Side-chain preferences of a nanobody directed at a DUF2087 domain-containing protein

The target was a DUF2087 domain-containing protein from Eubacteriales, with the sequence: MKEDIIRFLDDEQKIKIWPSKVEKKIQILEYLATKFEYGKIYSEKEVNTIIEDWHSFNDYFLLRRALVDYKLLCRTRNGAQYWRESAKSNVFPC

The starting nanobody, numbered sequentially along its chain, was: DVQLVESGGGLVQPGGSLRLSCAASGFTTDIVTIGWFRQAPGKEREFIGSIDYDTGTIFYAVSEKGRFTISRDNSKNTLYLQMNSLRPEDTAVYYCAAQVLTSHYQSSYWGQGTLVTVSS

Backbone model:
Amino acid sequence: MKEDIIRFLDDEQKIKIWPSKVEKKIQILEYLATKFEYGKIYSEKEVNTIIEDWHSFNDYFLLRRALVDYKLLCRTRNGAQYWRESAKSNVFPC
Amino acid sequence: DVQLVESGGGLVQPGGSLRLSCAASGFTTDIVTIGWFRQAPGKEREFIGSIDYDTGTIFYAVSEKGRFTISRDNSKNTLYLQMNSLRPEDTAVYYCAAQVLTSHYQSSYWGQGTLVTVSS
């Protein structure tokens, strides 16, 4: 378990609090990103389902937008396809 | 199974120019984006710019200062990077890369790189 984010997780390791500080937001999002596989294409519905499984405050839209904004997930312009991206691989900009 | 081969690197003096080429072959029909990256010694690889494969729309990194120009040939299979007013900090291995997107997977293919050395 990542020690800096433990207070933002519940007993089932789901995100229970969206942090106010950007550093903590990024750490929570990196944790959430680990629930997605590299190289796999996800529909928006599949992305929502994974996010629902890993947080407990019923706001998948917030977390999905944040994953995209921080470039941990990329998507096509029409939102039909999502994929996990590595921030350190320096791949094409989302 | 996209293959990318860069060429055109070499030794050039500060203020000089160099044109890099990237030849794409194999199954290119699923390429959505093709572009240029570079990696200077001891630094992370950085994005320079790209072309949307279907539309030809060119996008440059926000840090790009207008010394580099991306273009491609009529076949869409050769991508160019024209580098002008070269500086010692442009010394790097330059990579061509292609992003492939299908209904089932996303992947990137990388060339082996071509070394550009800018030194007096």

All structures and binding outcomes described here were predicted by computation, and none came from an experiment.

The first mutant, A97->D in CDR3, was predicted to diminish binding severely. The small alanine had rested against F92 of the target, and with aspartate in its place the nanobody could not be positioned reliably. Burying a carboxylate beside an aromatic ring, with nothing to replace the water it gave up, was the likely penalty.

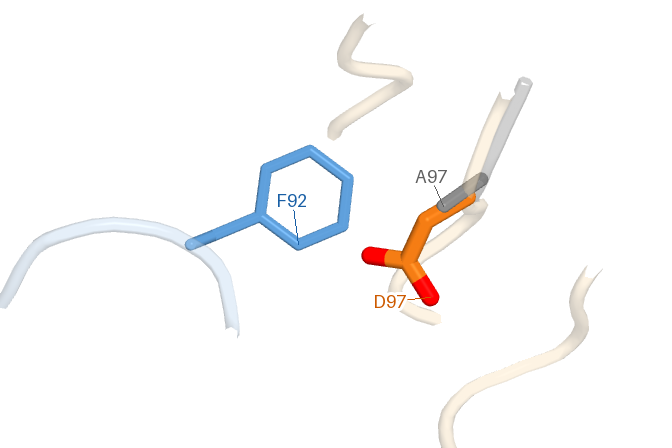
A97->D is laid onto the earlier design's pose, with the old side chain in gray, the new one in orange and target F92 in blue. Dashes in these pictures mark polar contacts in a single prediction; the text follows the consensus of the predictions, so the two can differ.

The CDR2 mutation F59->W left predicted affinity essentially unchanged. Phenylalanine had lain against target P93, whereas the larger tryptophan made no consistent contact, which suggested that this interaction contributed little. The starting design was retained.

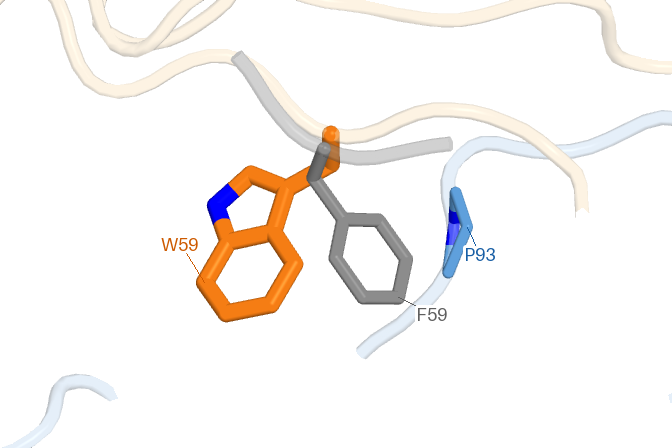
F59->W is shown with target P93.

With Q106->V in CDR3, predicted affinity increased. Glutamine had formed a main-chain hydrogen bond with target G39 and leaned on target W83. Valine kept both interactions and also fitted closely against target G39 and I41. A compact, branched hydrocarbon probably suited this largely nonpolar patch better than a long polar amide, and the mutant became the best design so far.

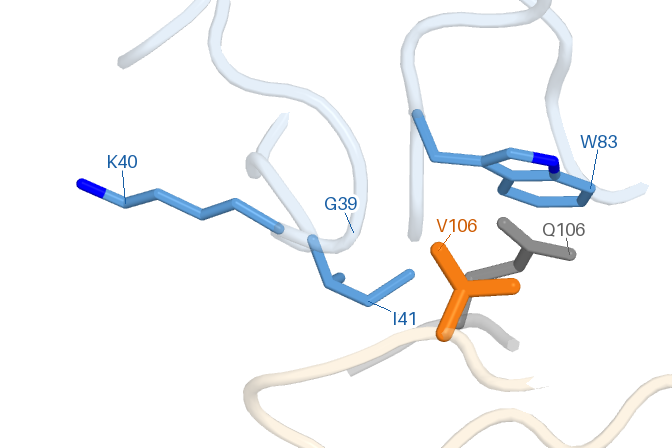
Q106->V is shown with target G39, K40, I41 and W83.

The CDR3 pair S103->L + V106->N was predicted to be highly damaging. Binder S103 had only grazed target I41 and Q81, while V106 had been seated against target G39, I41 and W83. The mutant yielded no dependable model of the complex. A polar asparagine on that patch was a plausible cause, although this mutant alone could not separate the two mutations.

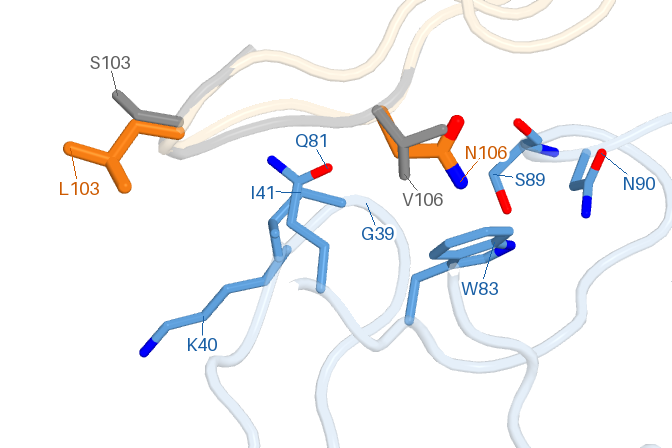
S103->L + V106->N is shown with target G39, K40, I41, Q81, W83, S89 and N90.

In CDR2, T55->V was predicted to be tolerated, without benefit. Threonine had made marginal contact with target R77, and the similarly shaped valine had no lasting partner. The hydroxyl group therefore seemed unimportant in this design, and the mutation was not carried forward.

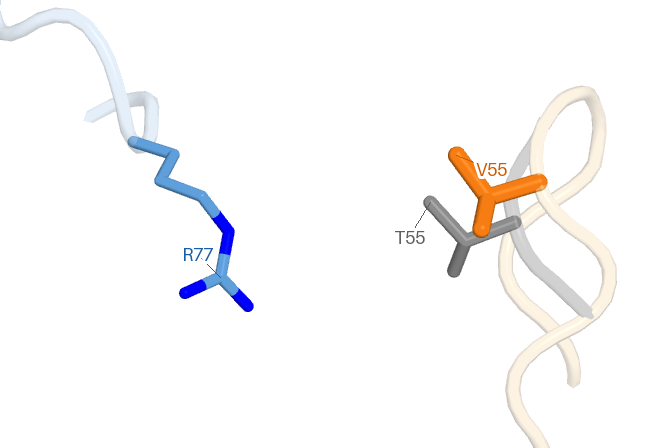
T55->V is shown with target R77.

Predicted affinity decreased sharply with G35->E in CDR1. The glycine had lain just within reach of target F92, and the glutamate mutant had no well-defined binding mode. Having no side chain, glycine probably left room for the target's ring, whereas glutamate would have brought both bulk and charge into that space.

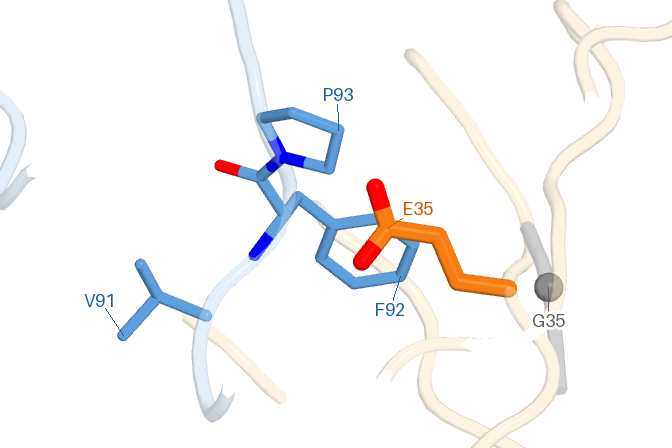
G35->E is laid onto the earlier design's pose, with target V91, F92 and P93.

On its own, S103->L made no appreciable difference to predicted affinity and was not kept. Leucine, like serine, only skimmed target I41 and Q81, although elsewhere binder F59 settled against target P93. This neutral result pointed to V106->N as the main source of damage in the earlier pair.

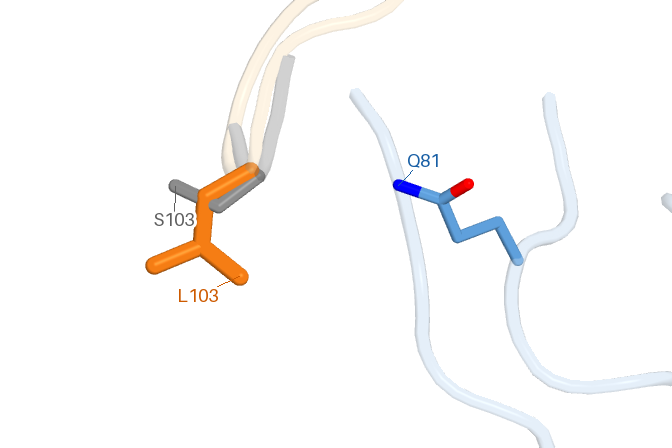
S103->L is shown with target Q81.

The CDR3 mutation Q99->Y was predicted to diminish binding greatly. Glutamine had been one of several binder residues surrounding target F92, and with tyrosine no reliable complex emerged. Aromatic rings often pair favorably, but here the rigid, wider side chain may not have fitted the space occupied by a flexible glutamine.

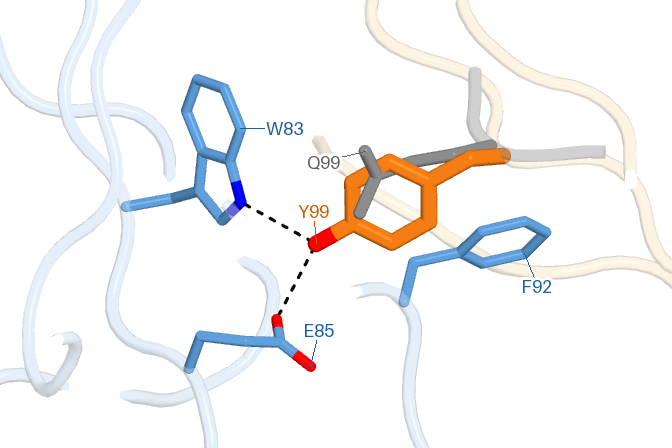
Q99->Y is shown with target W83, E85 and F92.

For L101->Y + Y105->H, both in CDR3, predicted affinity decreased steeply. Binder L101 had made nonpolar contact with target I41 and W83, while Y105 had only brushed target G39, K40 and I41. The mutant could not be placed with any certainty. Disruption of the closer leucine contact seemed the likelier explanation, but neither mutation was examined alone.

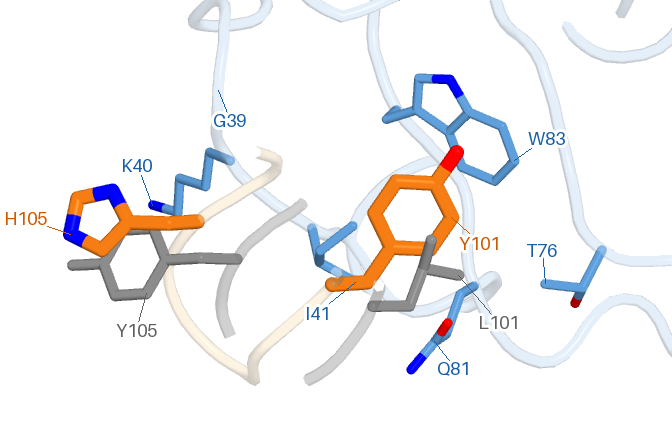
L101->Y + Y105->H is shown with target G39, K40, I41, T76, Q81 and W83.

In CDR1, T33->K was predicted to boost binding. Lysine preserved the threonine's contact with target F92 and added a hydrogen bond to the backbone of target P93, although binder L101 drew away from target I41. The length of lysine probably let its hydrocarbon stem lie along the ring while its amino group reached a carbonyl oxygen. This mutant, which also carried V106, became the best design so far.

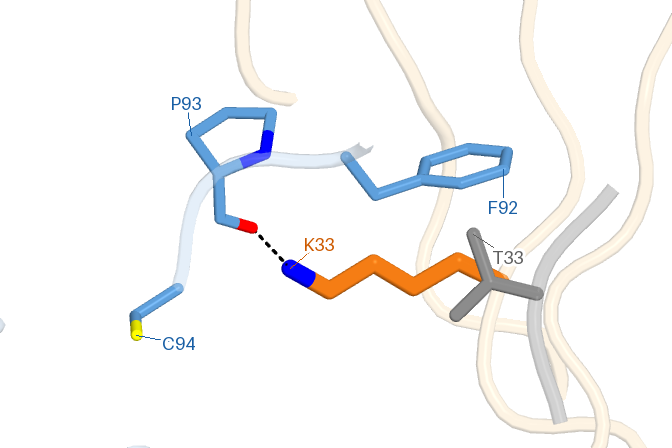
T33->K is shown with target F92, P93 and C94.

The mutation Y105->T in CDR3 was predicted to be tolerated, with no gain, and was not adopted. Tyrosine had lightly touched target G39, K40 and I41, and threonine remained loosely associated with G39 and I41. Binder L101 meanwhile exchanged its contact with target Q81 for one with I41. The aromatic ring at position 105 thus appeared dispensable.

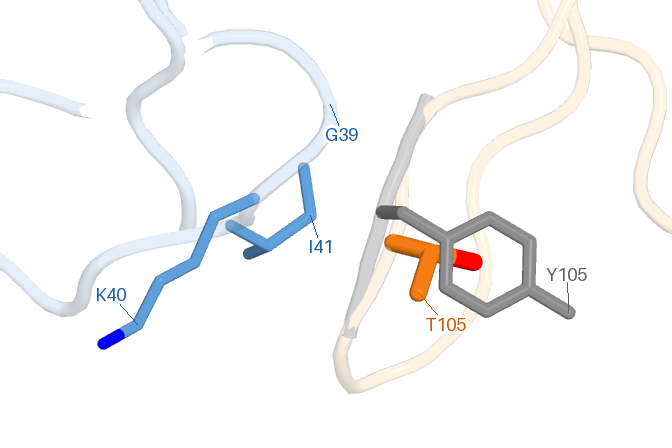
Y105->T is shown with target G39, K40 and I41.

With V106->L, predicted affinity decreased. Leucine still met target W83, but lost the valine's close fit to target G39 and I41 and its main-chain hydrogen bond to G39. The neighboring backbone bond between binder H104 and target I41 also disappeared. A new hydrogen bond from binder K33 to the backbone of target C94 and renewed contact between binder L101 and target I41 did not compensate. The longer side chain may have lifted this stretch of CDR3 off the target.

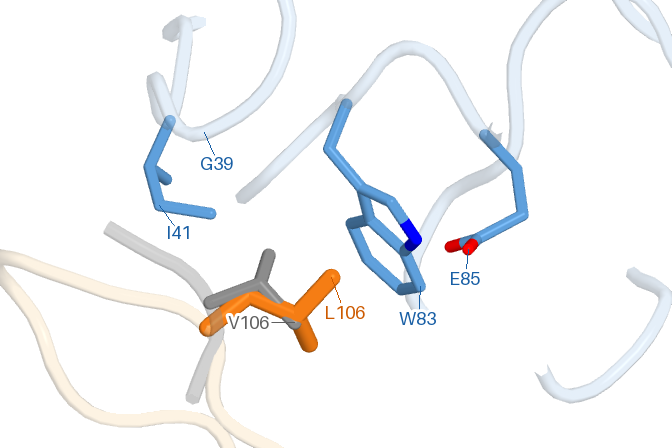
V106->L is shown with target G39, I41, W83 and E85.

Predicted affinity held steady with H104->E in CDR3, and histidine was retained. Both residues formed the same hydrogen bond to target I41, and because it joined backbone atoms, a very different side chain could apparently be accommodated. Binder V106 lost its contact with target I41 at no evident cost, so that contact alone was unlikely to explain the preference for valine.

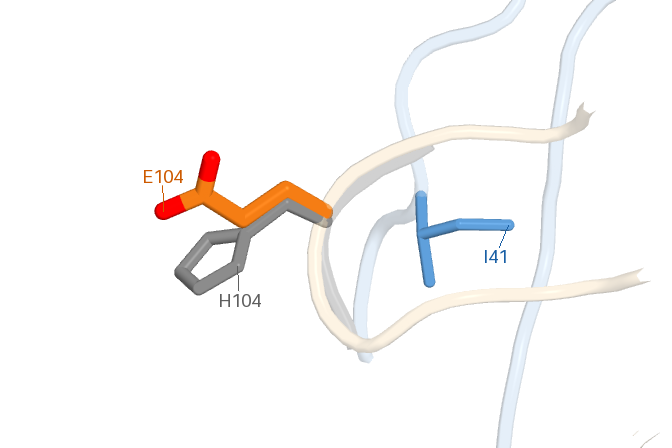
H104->E is shown with target I41.

The combination T55->E + V106->M, spanning CDR2 and CDR3, was predicted to diminish binding. In the best design so far, T55 rested against target R77, but glutamate made no persistent contact despite its complementary charge. Methionine kept the backbone bond to target G39 and the contact with W83, yet no longer nestled against G39 and I41, while binder L101 regained target I41. A poorer fit at position 106 would agree with the leucine result, although either mutation could have contributed.

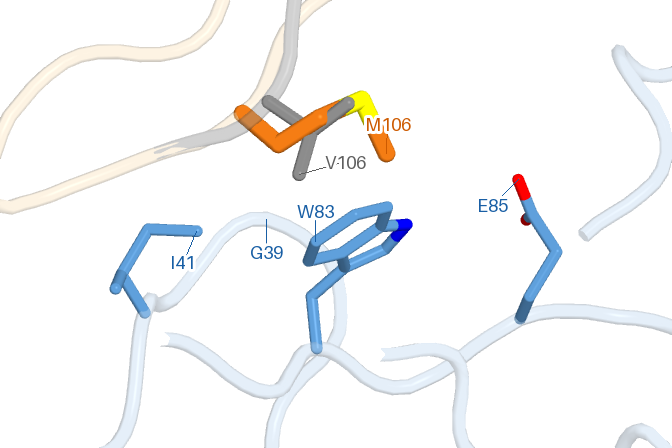
V106->M is shown with target G39, I41, W83 and E85.

The CDR3 mutant H104->Y + V106->A was predicted to be damaging. Both positions kept their main-chain hydrogen bonds, and alanine still touched target G39 and W83, but it fell short of I41. In the framework, binder E44 gained a hydrogen bond to target S89 and binder R45 met target N90, while binder F47 lost its backbone bond to S89. Alanine may have underfilled the valine's site, though an effect of the tyrosine could not be excluded.

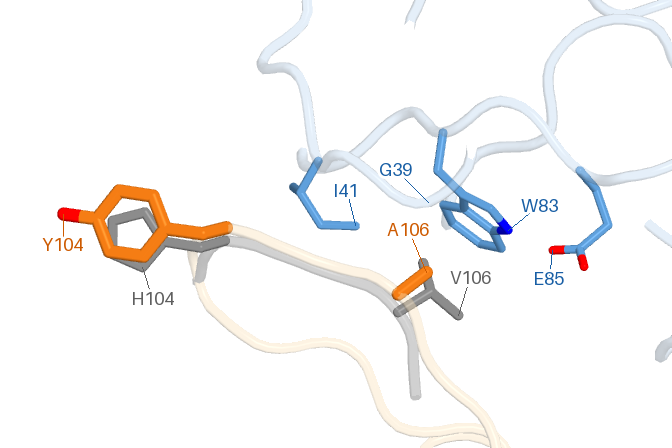
H104->Y + V106->A is shown with target G39, I41, W83 and E85.

With Q99->V + V106->L, predicted affinity decreased markedly. The original residues had engaged separate parts of the target, Q99 at F92 and V106 at G39, I41 and W83, and the mutant gave no credible bound arrangement. Because V106->L alone had been less harmful, Q99->V probably added to the loss, perhaps because a short, branched residue could not cover the target's ring as glutamine had.

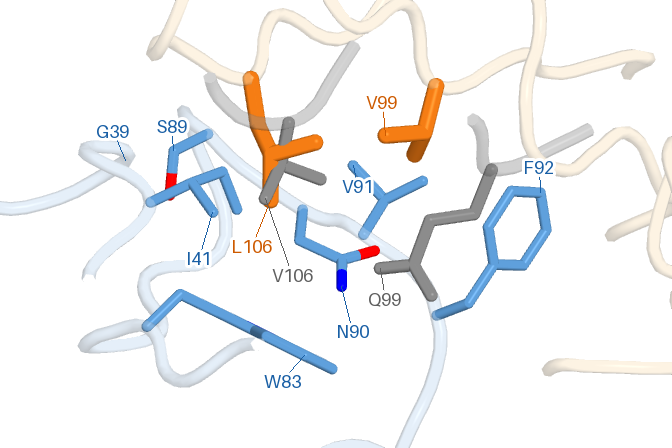
Q99->V + V106->L is shown with target G39, I41, W83, S89, N90, V91 and F92.

The pair Q99->E + H104->V was predicted to be strongly damaging. Glutamate maintained the contact with target F92 but placed a negative charge near target E85. Valine at position 104 lost the backbone bond to target I41 and only skirted G39, K40 and I41. Binder F47 also lost its bond to target S89, although binder L101 recovered contact with I41. Charge repulsion and weakened backbone pairing were both plausible causes, and their effects could not be separated.

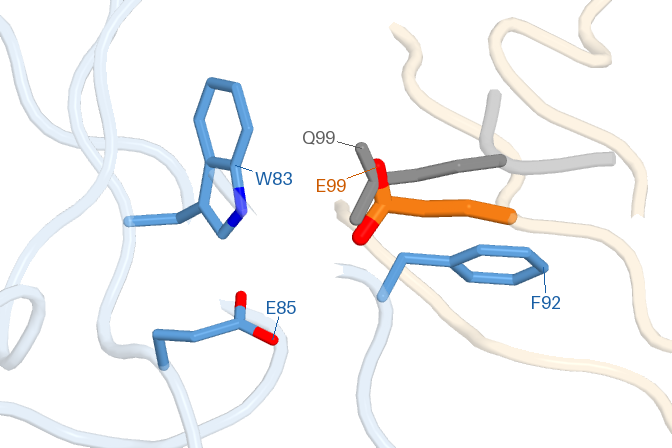
Q99->E is shown with target W83, E85 and F92.

In CDR2, D52->Q was predicted to be neutral and was not carried forward. Neither aspartate nor glutamine engaged the target consistently, which probably explained why removing the charge mattered so little.

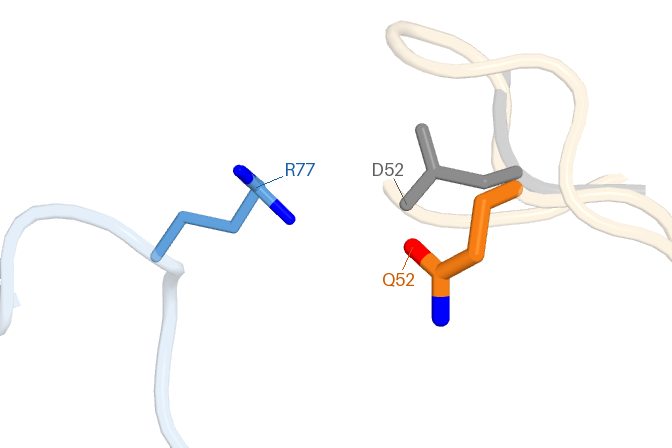
D52->Q is shown with target R77.

The combination I31->N + S103->E, in CDR1 and CDR3, was predicted to be advantageous and became the best design so far. Neither residue at position 31 had a stable partner on the target. Glutamate at position 103 made glancing contact with target I41 and Q81, where serine had reached only I41, and binder L101 again lay against I41. These small shifts did not clearly explain the improvement, and neither mutation could be credited individually.

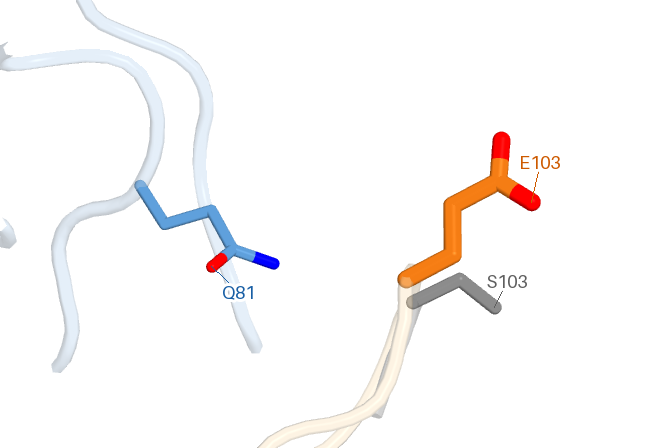
S103->E is shown with target Q81.

The best design overall carried I31->N + T33->K + S103->E + Q106->V and had far higher predicted affinity than the starting nanobody, with an interface modelled at moderate confidence. Its sequence was: DVQLVESGGGLVQPGGSLRLSCAASGFTTDNVKIGWFRQAPGKEREFIGSIDYDTGTIFYAVSEKGRFTISRDNSKNTLYLQMNSLRPEDTAVYYCAAQVLTEHYVSSYWGQGTLVTVSS

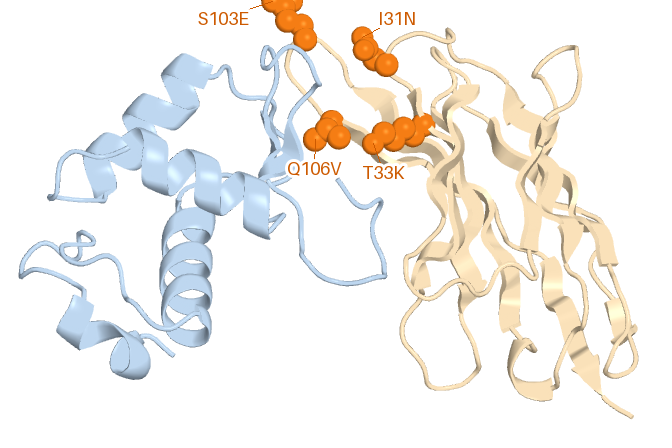
The whole final complex is shown with the target in pale blue, the binder in pale orange and the side chains that differ from the start as orange spheres.

Taken together, the predictions favored a binder that engaged two regions of the target. The first was the loop from S89 to P93, where target F92 was surrounded by binder K33, F37, S50, A97 and Q99. Binder F47 and F59 met target P93, and the F47 backbone paired with target S89. Here the preferred arrangement kept very small residues at positions 35 and 97 and a neutral glutamine at 99. Lysine was favored over threonine at 33, although its hydrogen bond to target P93 did not persist in the final model.

The second region comprised target G39, I41, Q81 and W83, which CDR3 held through backbone hydrogen bonds at T102, H104 and V106 and the nonpolar side chains of L101 and V106. The predictions favored keeping leucine at 101 and a compact, branched valine at 106, since designs with longer, smaller or polar residues at 106 all fared less well, some of them in combination with other mutations. Binder positions 52, 55, 59, 103, 104 and 105 each tolerated the single substitution examined, and N31 with E103 was favored as a pair. The changes to avoid, according to the predictions, were acidic or bulkier residues at 35, 97 and 99 around target F92, and mutations that disturbed the backbone pairing of CDR3 with target G39 and I41.